The target is a bacterial antirestriction protein, or possibly one domain of it: MNNAIITRQPIAEDHRINHTADIFGVYFPMRVEPLVYAHAGNMAPEYDGGYWEFYALSNGGFYMAPAMDKQFQVCCENGFEGLLSADALGIAVCLYAYSNLSFSGINGFTETCAQQYHWLREFMLGHPEARCVLGAID

The starting design is a minibinder of 76 residues: SSYKFNLNEKEAKELAKKWVKYFVIIANGDVKKELVEEIIEFAQEQNPVLGKFVIEKFEEELPDNPKIQKLLKEFQ

A model of the two together, with the target as the first chain:
Amino acid sequence: MNNAIITRQPIAEDHRINHTADIFGVYFPMRVEPLVYAHAGNMAPEYDGGYWEFYALSNGGFYMAPAMDKQFQVCCENGFEGLLSADALGIAVCLYAYSNLSFSGINGFTETCAQQYHWLREFMLGHPEARCVLGAID
Amino acid sequence: SSYKFNLNEKEAKELAKKWVKYFVIIANGDVKKELVEEIIEFAQEQNPVLGKFVIEKFEEELPDNPKIQKLLKEFQ
Repeated sequence: MNNAIITRQPIAEDHRINHTADIFGVYFPMRVEPLVYAHAGNMAPEYDGGYWEFYALSNGGFYMAPAMDKQFQVCCENGFEGLLSADALGIAVCLYAYSNLSFSGINGFTETCAQQYHWLREFMLGHPEARCVLGAID
Repeated sequence: SSYKFNLNEKEAKELAKKWVKYFVIIANGDVKKELVEEIIEFAQEQNPVLGKFVIEKFEEELPDNPKIQKLLKEFQ
């Protein structure tokens, strides 16, 4: 397996439940997904819902991002301000969610979120917008 | 703690449907009482209206599970 190059694959809609449940169990729709949407709304005033694409990463990671060809103005609690594509916004809010949930204290789920954070961060460091994402999540 | 999900009635009903559908699919007939209880308690903690709809949807989706039906009566 090539760990130096992390590839991304969209998850077909009819596989989303099984894929996310294999990772997070019922905590995906109950905790992960709502927190991701909440972070998107808090960080990006222009975000107004919409369809999200789900992605599997070749290292085992998962993330989701708005399915839009759009730049979002982002304003974070840490003081970061800047522009992110919809894809980079998705990466940033998933990293926030995984970080928050890694302190949830729910046995097994906490460890899963910490692992997902590290796998997504590994992918993010090779992303064209890595500098802005790093600023948003600092 | 206070409500964590600021949901109107329509949004709460749709979210409850989503959570219960997800659970029923992944359980695939092997319904664990403790997990149903956890889902209801979490929903009630987030928003009492959401909790109400989650209970109603479980009643609708698991009508032939007497252990679950007994549990659901305890929440009503």

The site is a mostly helical stretch of the target, from R16 to P34. Target I17, A21, V26, Y27, F28, P29, M30 and P34 offer a largely nonpolar surface, with T20, R31 and E33 supplying polar groups. The binder meets it with its first two helices and a loop near its N-terminus.

All structures and outcomes here are computed, and none of these binders was made or measured. Each mutant starts from the working design, the best sequence up to that point, and is compared with it.

What does Y22E+Q44K do? Binder Y22, on helix 1, rests against target I17, A21, V26, F28 and P29, and hydrogen bonds to target T20 and the A21 backbone. Binder Q44, on helix 2, has no lasting contact.

Result: Predicted binding is much weaker. The binder shifts, and its glutamate touches only target I17 and P29 while sitting near the negative E33. Lost ring packing and charge repulsion are likely causes.

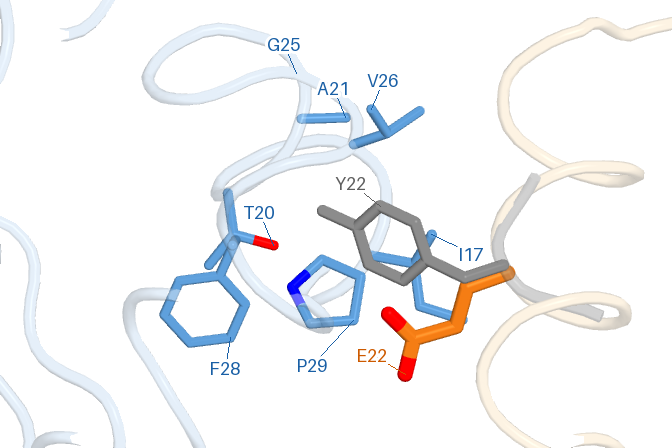
Y22E, with the old side chain in gray, the new one in orange, and target I17, T20, A21, V26, F28 and P29 in blue. Dashes in these pictures mark polar contacts in a single prediction; the text goes by what most predictions agree on, which may be fewer bonds.

How does F23S+F42M fare? Binder F23, on helix 1, grazes target V26, while binder F42, on helix 2, lies against target M30 and R31.

Result: This mutant ranks far lower. Serine makes no stable contact, methionine trades target R31 for Y27, and binder E38 loses its hold on that tyrosine. Removing two rings may disturb how helix 2 sits.

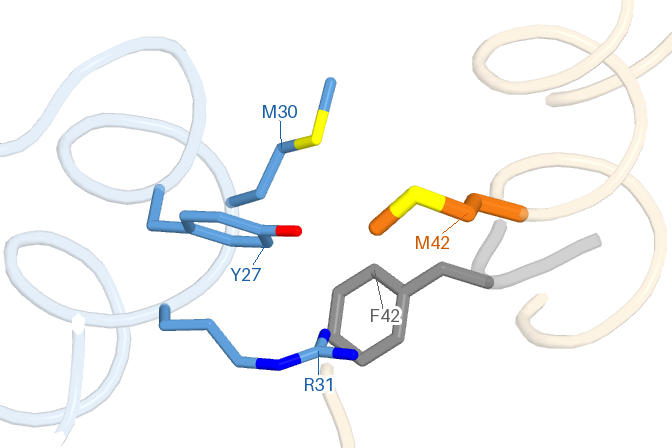
F42M beside target Y27, M30 and R31.

What about F5V+W19I+I39R? The binder's loop residue F5 touches target P34. Its W19, on helix 1, covers target P29 and M30 and hydrogen bonds to the P29 backbone. Its I39, on helix 2, also meets target M30.

Result: The combination is predicted to be very harmful. The binder cannot be placed reliably, so its new contacts are unknown. Shrinking two aromatics and putting a charge against a methionine could each contribute.

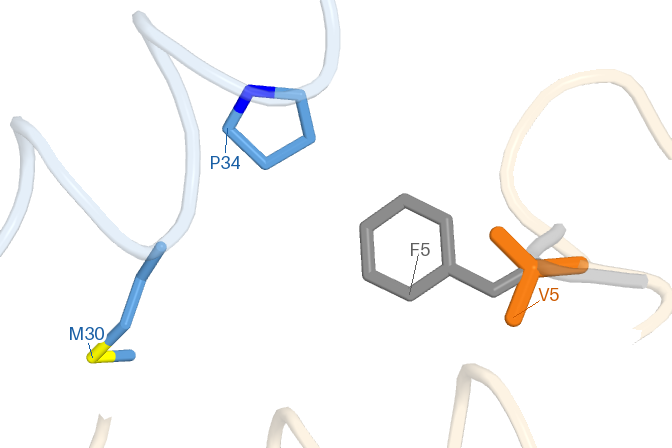
F5V laid onto the working design's pose, with target M30 and P34.

What happens with Y22F+L35F+E38Y? Binder Y22 makes two hydrogen bonds alongside its packing. On binder helix 2, L35 touches target V26, and E38 leans on target Y27 and hydrogen bonds to it.

Result: The mutant ranks much worse. Lacking a hydroxyl, binder F22 loses both bonds, and neither it nor F35 holds target V26. Binder Y38 meets target Y27 and M30 and hydrogen bonds to R31, apparently too little to compensate.

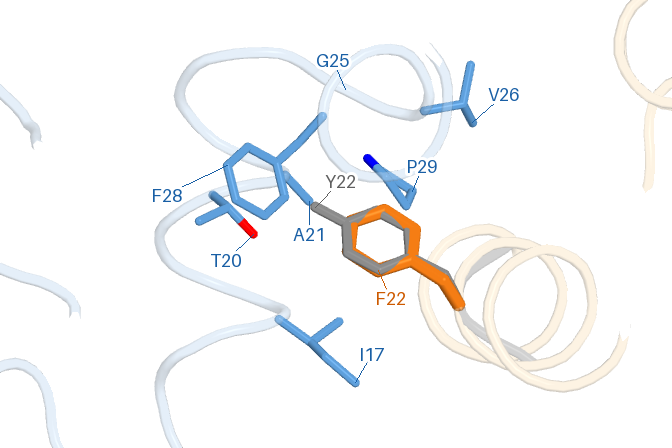
Y22F among target I17, T20, A21, V26, F28 and P29.

Where does F23A+I39V+Q46K land? Binder F23 brushes target V26, binder I39 sits against target M30, and binder Q46, on helix 2, has no regular partner on the target.

Result: Predicted binding is stronger, and all three substitutions enter the working design. Alanine and valine keep the old contacts, and lysine adds none. Smaller side chains might let the helices settle better, but the contacts do not explain the gain.

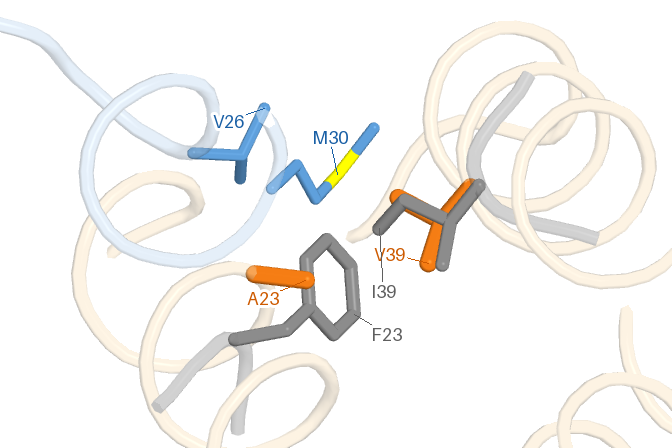
I39V and F23A with target V26 and M30.

What is the effect of K18N+V39Y+F42R? Binder K18, on helix 1, touches target P29 and forms a salt bridge with target E33. Binder V39 and F42 share target M30, with F42 also reaching target R31.

Result: It ranks far lower, with no dependable bound arrangement. A bulky tyrosine and a charged arginine plausibly spoil the packing around target M30, and target R31 might repel the arginine.

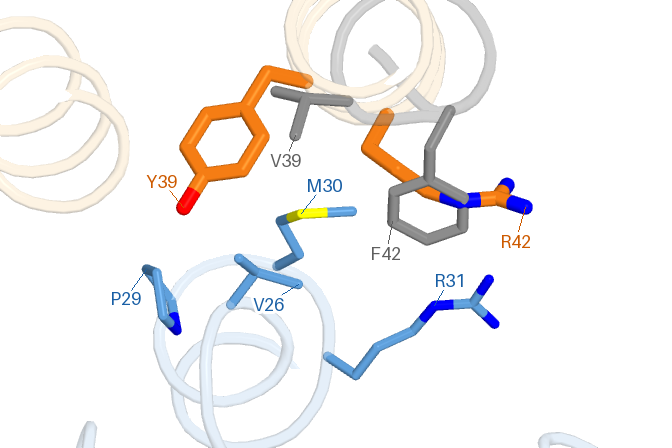
V39Y and F42R near target V26, P29, M30 and R31.

How does A23I+F42L compare? Binder A23 only skims target V26, and the ring of binder F42 covers target M30 and R31.

Result: Predicted binding is much weaker. Yet isoleucine packs against target V26, leucine keeps both partners, and contacts elsewhere are both gained and lost. The contacts offer no clear explanation, a reminder that touching the same residues need not mean fitting equally well.

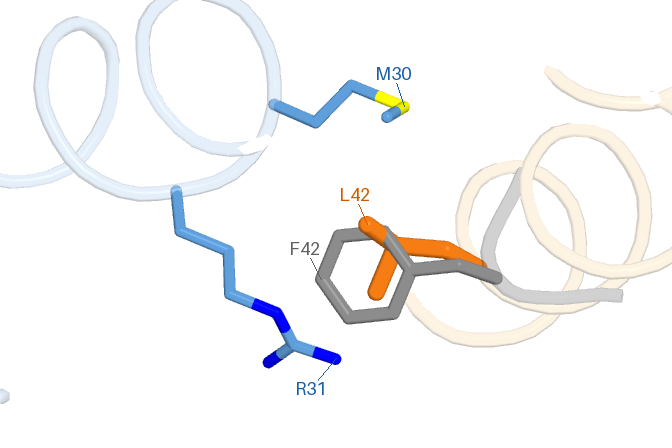
F42L next to target M30 and R31.

What comes of K18G+E38D? Binder K18 touches target P29 and pairs with E33, while binder E38 hydrogen bonds to target Y27.

Result: The pair is predicted to be very harmful, and the binder's position becomes uncertain. Aspartate may be too short to reach the tyrosine, and both new residues tend to destabilize helices.

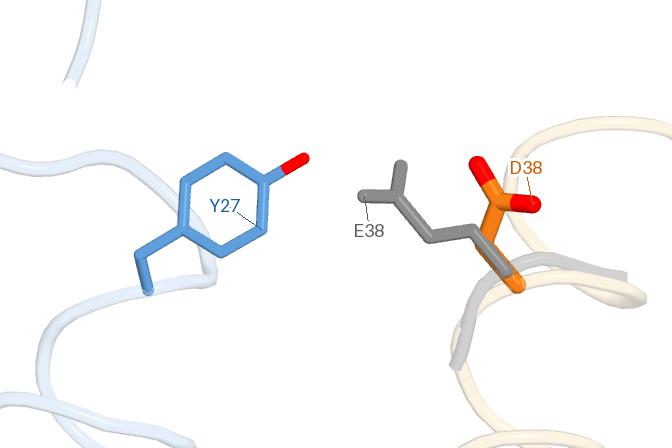
E38D with target Y27.

And K18H+K21A+F42V? On binder helix 1, K18 meets target P29 and E33, and K21 leans on target I17. Binder F42 spans target M30 and R31.

Result: This one ranks much worse. Histidine hydrogen bonds to target E33 in place of the salt bridge, alanine lets go of target I17 as binder I25 takes it up, and valine reaches only target M30. Reduced cover at position 42 is one plausible cause among several.

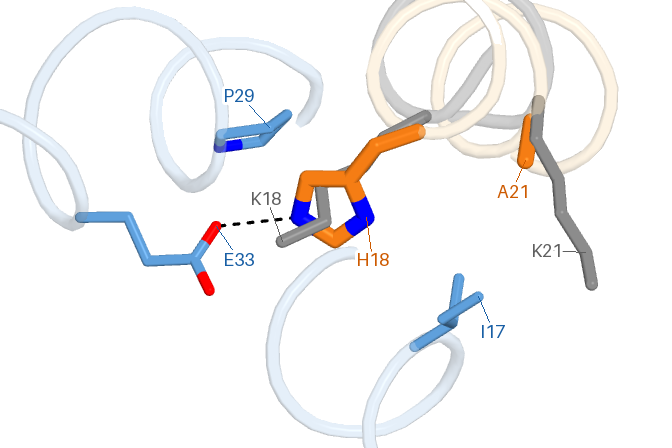
K18H and K21A with target I17, P29 and E33.

What does Y3P+A27S do? Binder Y3, in the N-terminal loop, lightly touches target R31. Binder A27, on helix 1, has no consistent contact.

Result: The mutant ranks higher and becomes the working design. Neither new residue holds on to the target, so the contacts leave this unexplained. Proline might help by restricting the loop's motion, though its effect cannot be separated from serine's.

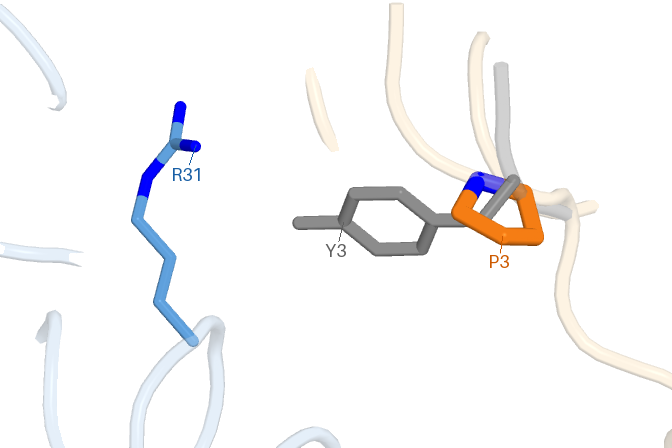
Y3P near target R31.

How does K18E+E38S turn out? The binder's lysine lies on target P29 and pairs with E33, and its glutamate bonds to target Y27.

Result: Predicted binding is far weaker. Binder E18 still touches target P29 but brings a negative charge near E33, while binder S38 loses target Y27 and merely brushes M30. Repulsion and the missing tyrosine contact may both count.

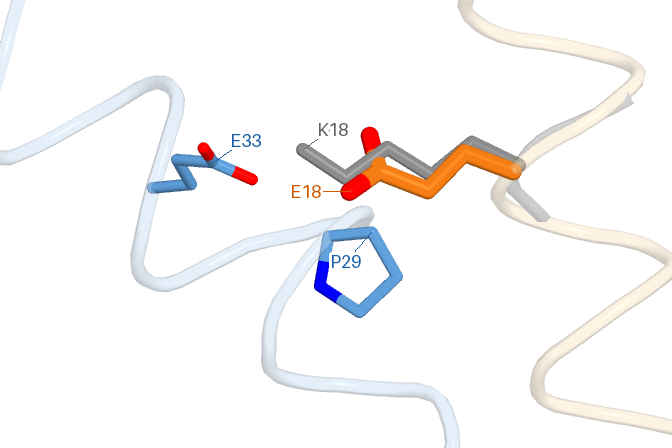
K18E beside target P29 and E33.

What about F5W+W19F+N65D? Binder F5 touches target P34, and binder W19 covers target P29 and M30 with a hydrogen bond to the P29 backbone. Binder N65, in a loop, has no lasting contact.

Result: The set is predicted to be harmless, but with no gain the working design stays. Both new rings keep the old packing partners. Phenylalanine cannot make the hydrogen bond, which suggests that packing matters more at position 19.

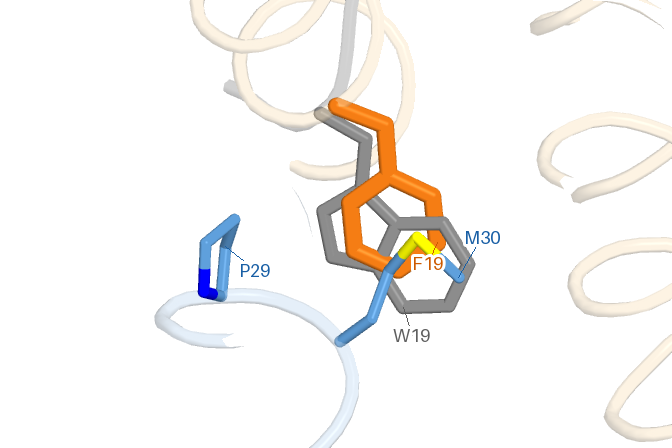
W19F against target P29 and M30.

Where does A23Y+L35M+E38T land? Binder A23 grazes target V26, binder L35 presses on it, and binder E38 holds target Y27.

Result: It ranks far lower. Tyrosine and methionine both pack against target V26, but threonine loses the hydrogen bond. The binder also shifts, shedding packing contacts with target I17, T20 and P29. Extra bulk at position 23 may displace it as the hold at 38 loosens.

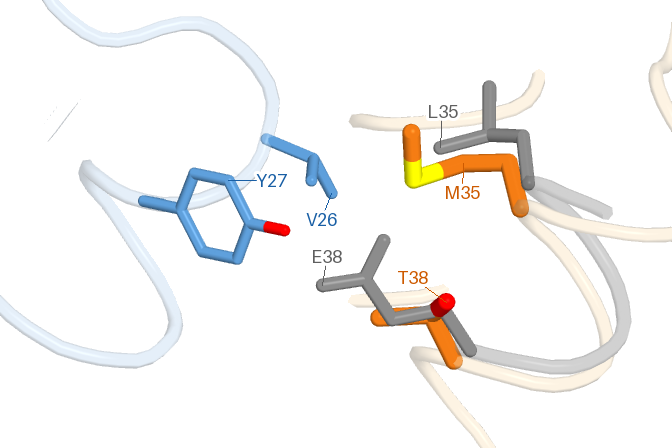
E38T and L35M with target V26 and Y27.

What happens with F5V+Y22W? Binder F5 meets target P34. Binder Y22 nestles among target I17, T20, A21, V26, F28 and P29, hydrogen bonding to T20.

Result: These substitutions are predicted to be very harmful together. Valine falls short of target P34, and tryptophan loses target T20 and V26. The larger ring probably cannot reproduce tyrosine's fit, although the loop change may share the blame.

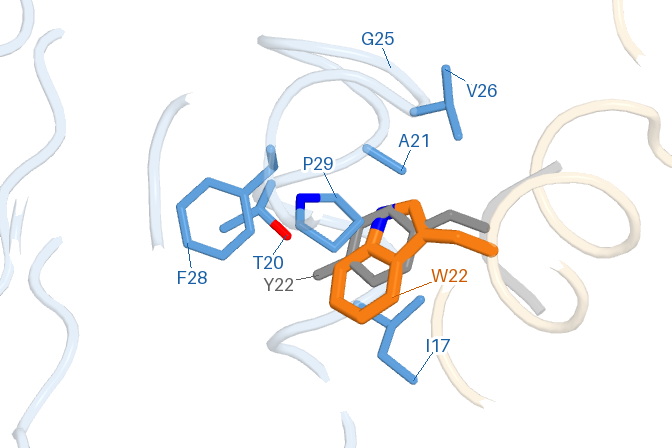
Y22W among target I17, T20, A21, V26, F28 and P29.

How does K18R+E38M fare? Binder K18 supplies the salt bridge to target E33, and binder E38 the hydrogen bond to target Y27.

Result: Predicted binding is weaker. Arginine preserves the salt bridge and the packing on target P29. Methionine lies against target Y27 and M30 without a hydrogen bond, making position 38 the likelier source of the loss.

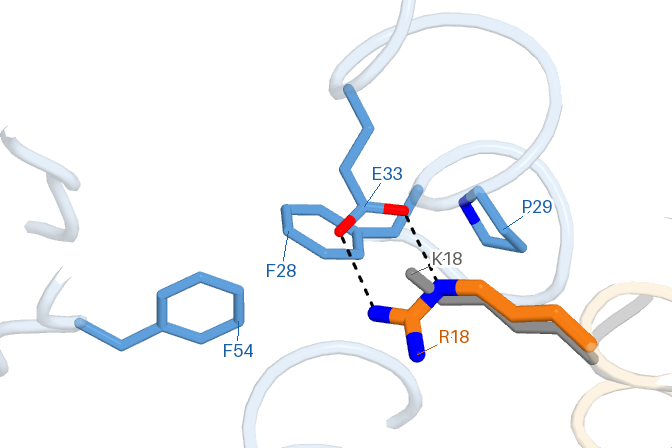
K18R with target F28, P29, E33 and F54.

What is the effect of K18T+W19F? Both binder residues touch target P29. The lysine also pairs with target E33, while the tryptophan covers target M30 and bonds to the P29 backbone.

Result: The mutant ranks about the same and is not carried forward. The packing survives while both polar interactions disappear, so neither seems essential here.

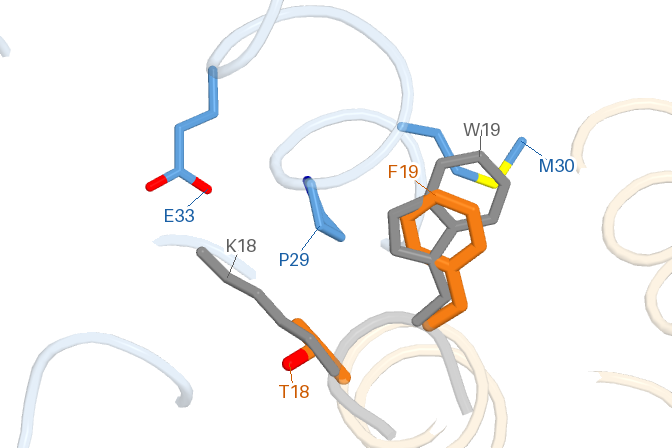
W19F and K18T with target P29, M30 and E33.

And K18T+W19F+E60K? This again replaces the binder residues facing target P29, M30 and E33, and reverses the charge of binder E60, a helix 3 residue with no stable target contact.

Result: Predicted binding is essentially unchanged, and the working design stays. Threonine and phenylalanine pack as in the previous mutant, and the new lysine finds no partner, which probably explains its lack of effect.

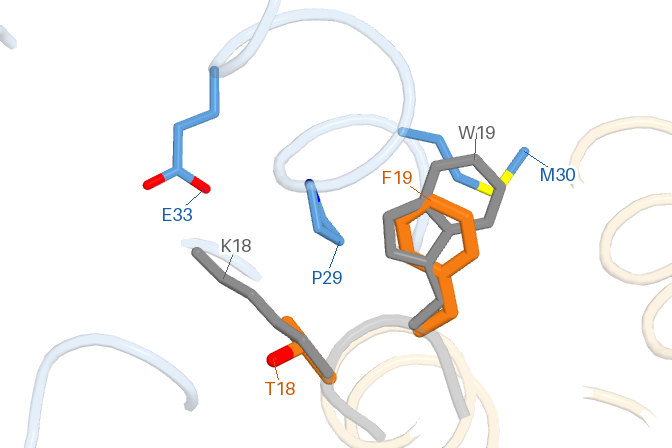
Target P29, M30 and E33 beside the W19F and K18T substitutions.

What comes of K18R+I25V+L35W? Binder K18 meets target P29 and E33, binder I25 on helix 1 skims target I17, N18 and A21, and binder L35 rests on target V26.

Result: It ranks much worse, and no trustworthy placement emerges. Arginine kept lysine's contacts earlier and the valine change is small, so crowding by tryptophan is a reasonable suspect.

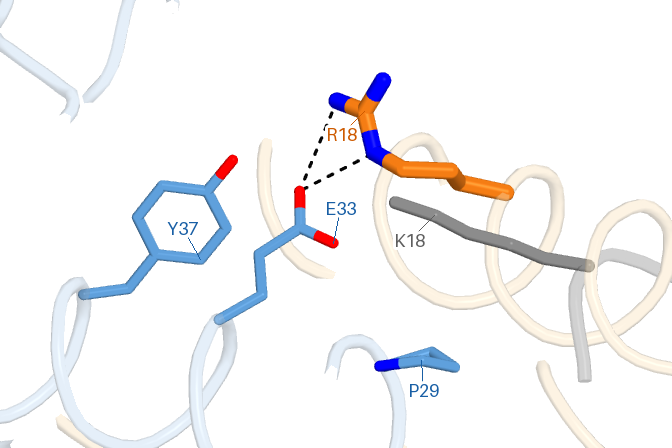
K18R near target P29, E33 and Y37.

What does F5I+L35E do? Binder F5 lies against target P34, and binder L35 against target V26.

Result: Predicted binding is far weaker. Isoleucine loses target P34 and glutamate hardly reaches V26, although binder I26 gains a contact with target A21. The likely cost is two weakened nonpolar contacts, since a carboxylate is a poor partner for valine.

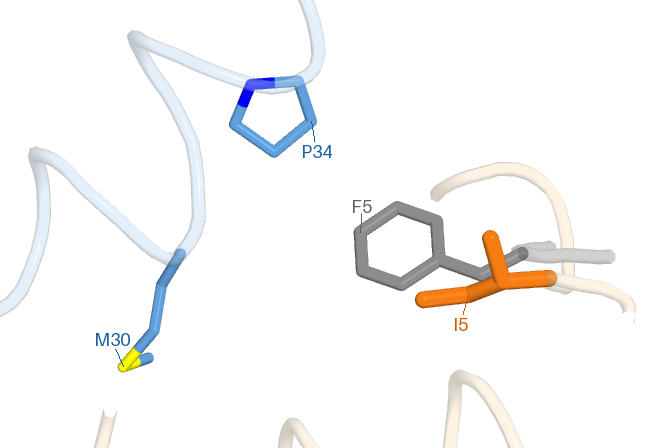
F5I with target M30 and P34.

The best design overall carries Y3P+F23A+A27S+I39V+Q46K. It ranks far higher than the start, and its interface is predicted with confidence. Its sequence is: SSPKFNLNEKEAKELAKKWVKYAVIISNGDVKKELVEEVIEFAQEKNPVLGKFVIEKFEEELPDNPKIQKLLKEFQ

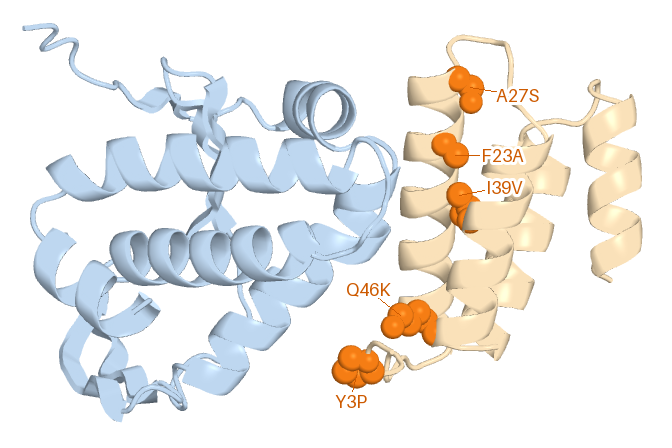
The whole final complex, with the target in pale blue, the binder in pale orange and the side chains that differ from the start as orange spheres.

For this target, the predictions favor broad nonpolar packing with a few well-placed hydrogen bonds. Substitutions always came in groups, so each position's preference is an inference. At the center, binder position 22 favors tyrosine, whose ring spans the surface from target I17 to P29 while the residue hydrogen bonds to T20. Binder helix 2 favors leucine at 35 against target V26, glutamate at 38 for target Y27, a compact nonpolar residue such as valine at 39 on target M30, and phenylalanine at 42 across target M30 and R31. Every mutant that replaces binder Y22, L35, E38 or F42 ranks lower.

Elsewhere there is more freedom. Binder positions 5 and 19 appear to accept either phenylalanine or tryptophan, covering target P34 and the P29 and M30 pair respectively. Lysine at binder 18 pairs with target E33, but threonine is tolerated alongside W19F. Binder K21 and I26 complete the interface against target I17, G25 and V26.

The predictions argue against negative charge near target E33, charged or oversized residues at binder 35 and 39, and giving up the rings at 5, 19 or 42. They favor keeping the central contacts intact and making modest changes around them, with a small alanine at binder 23 as part of the best combination.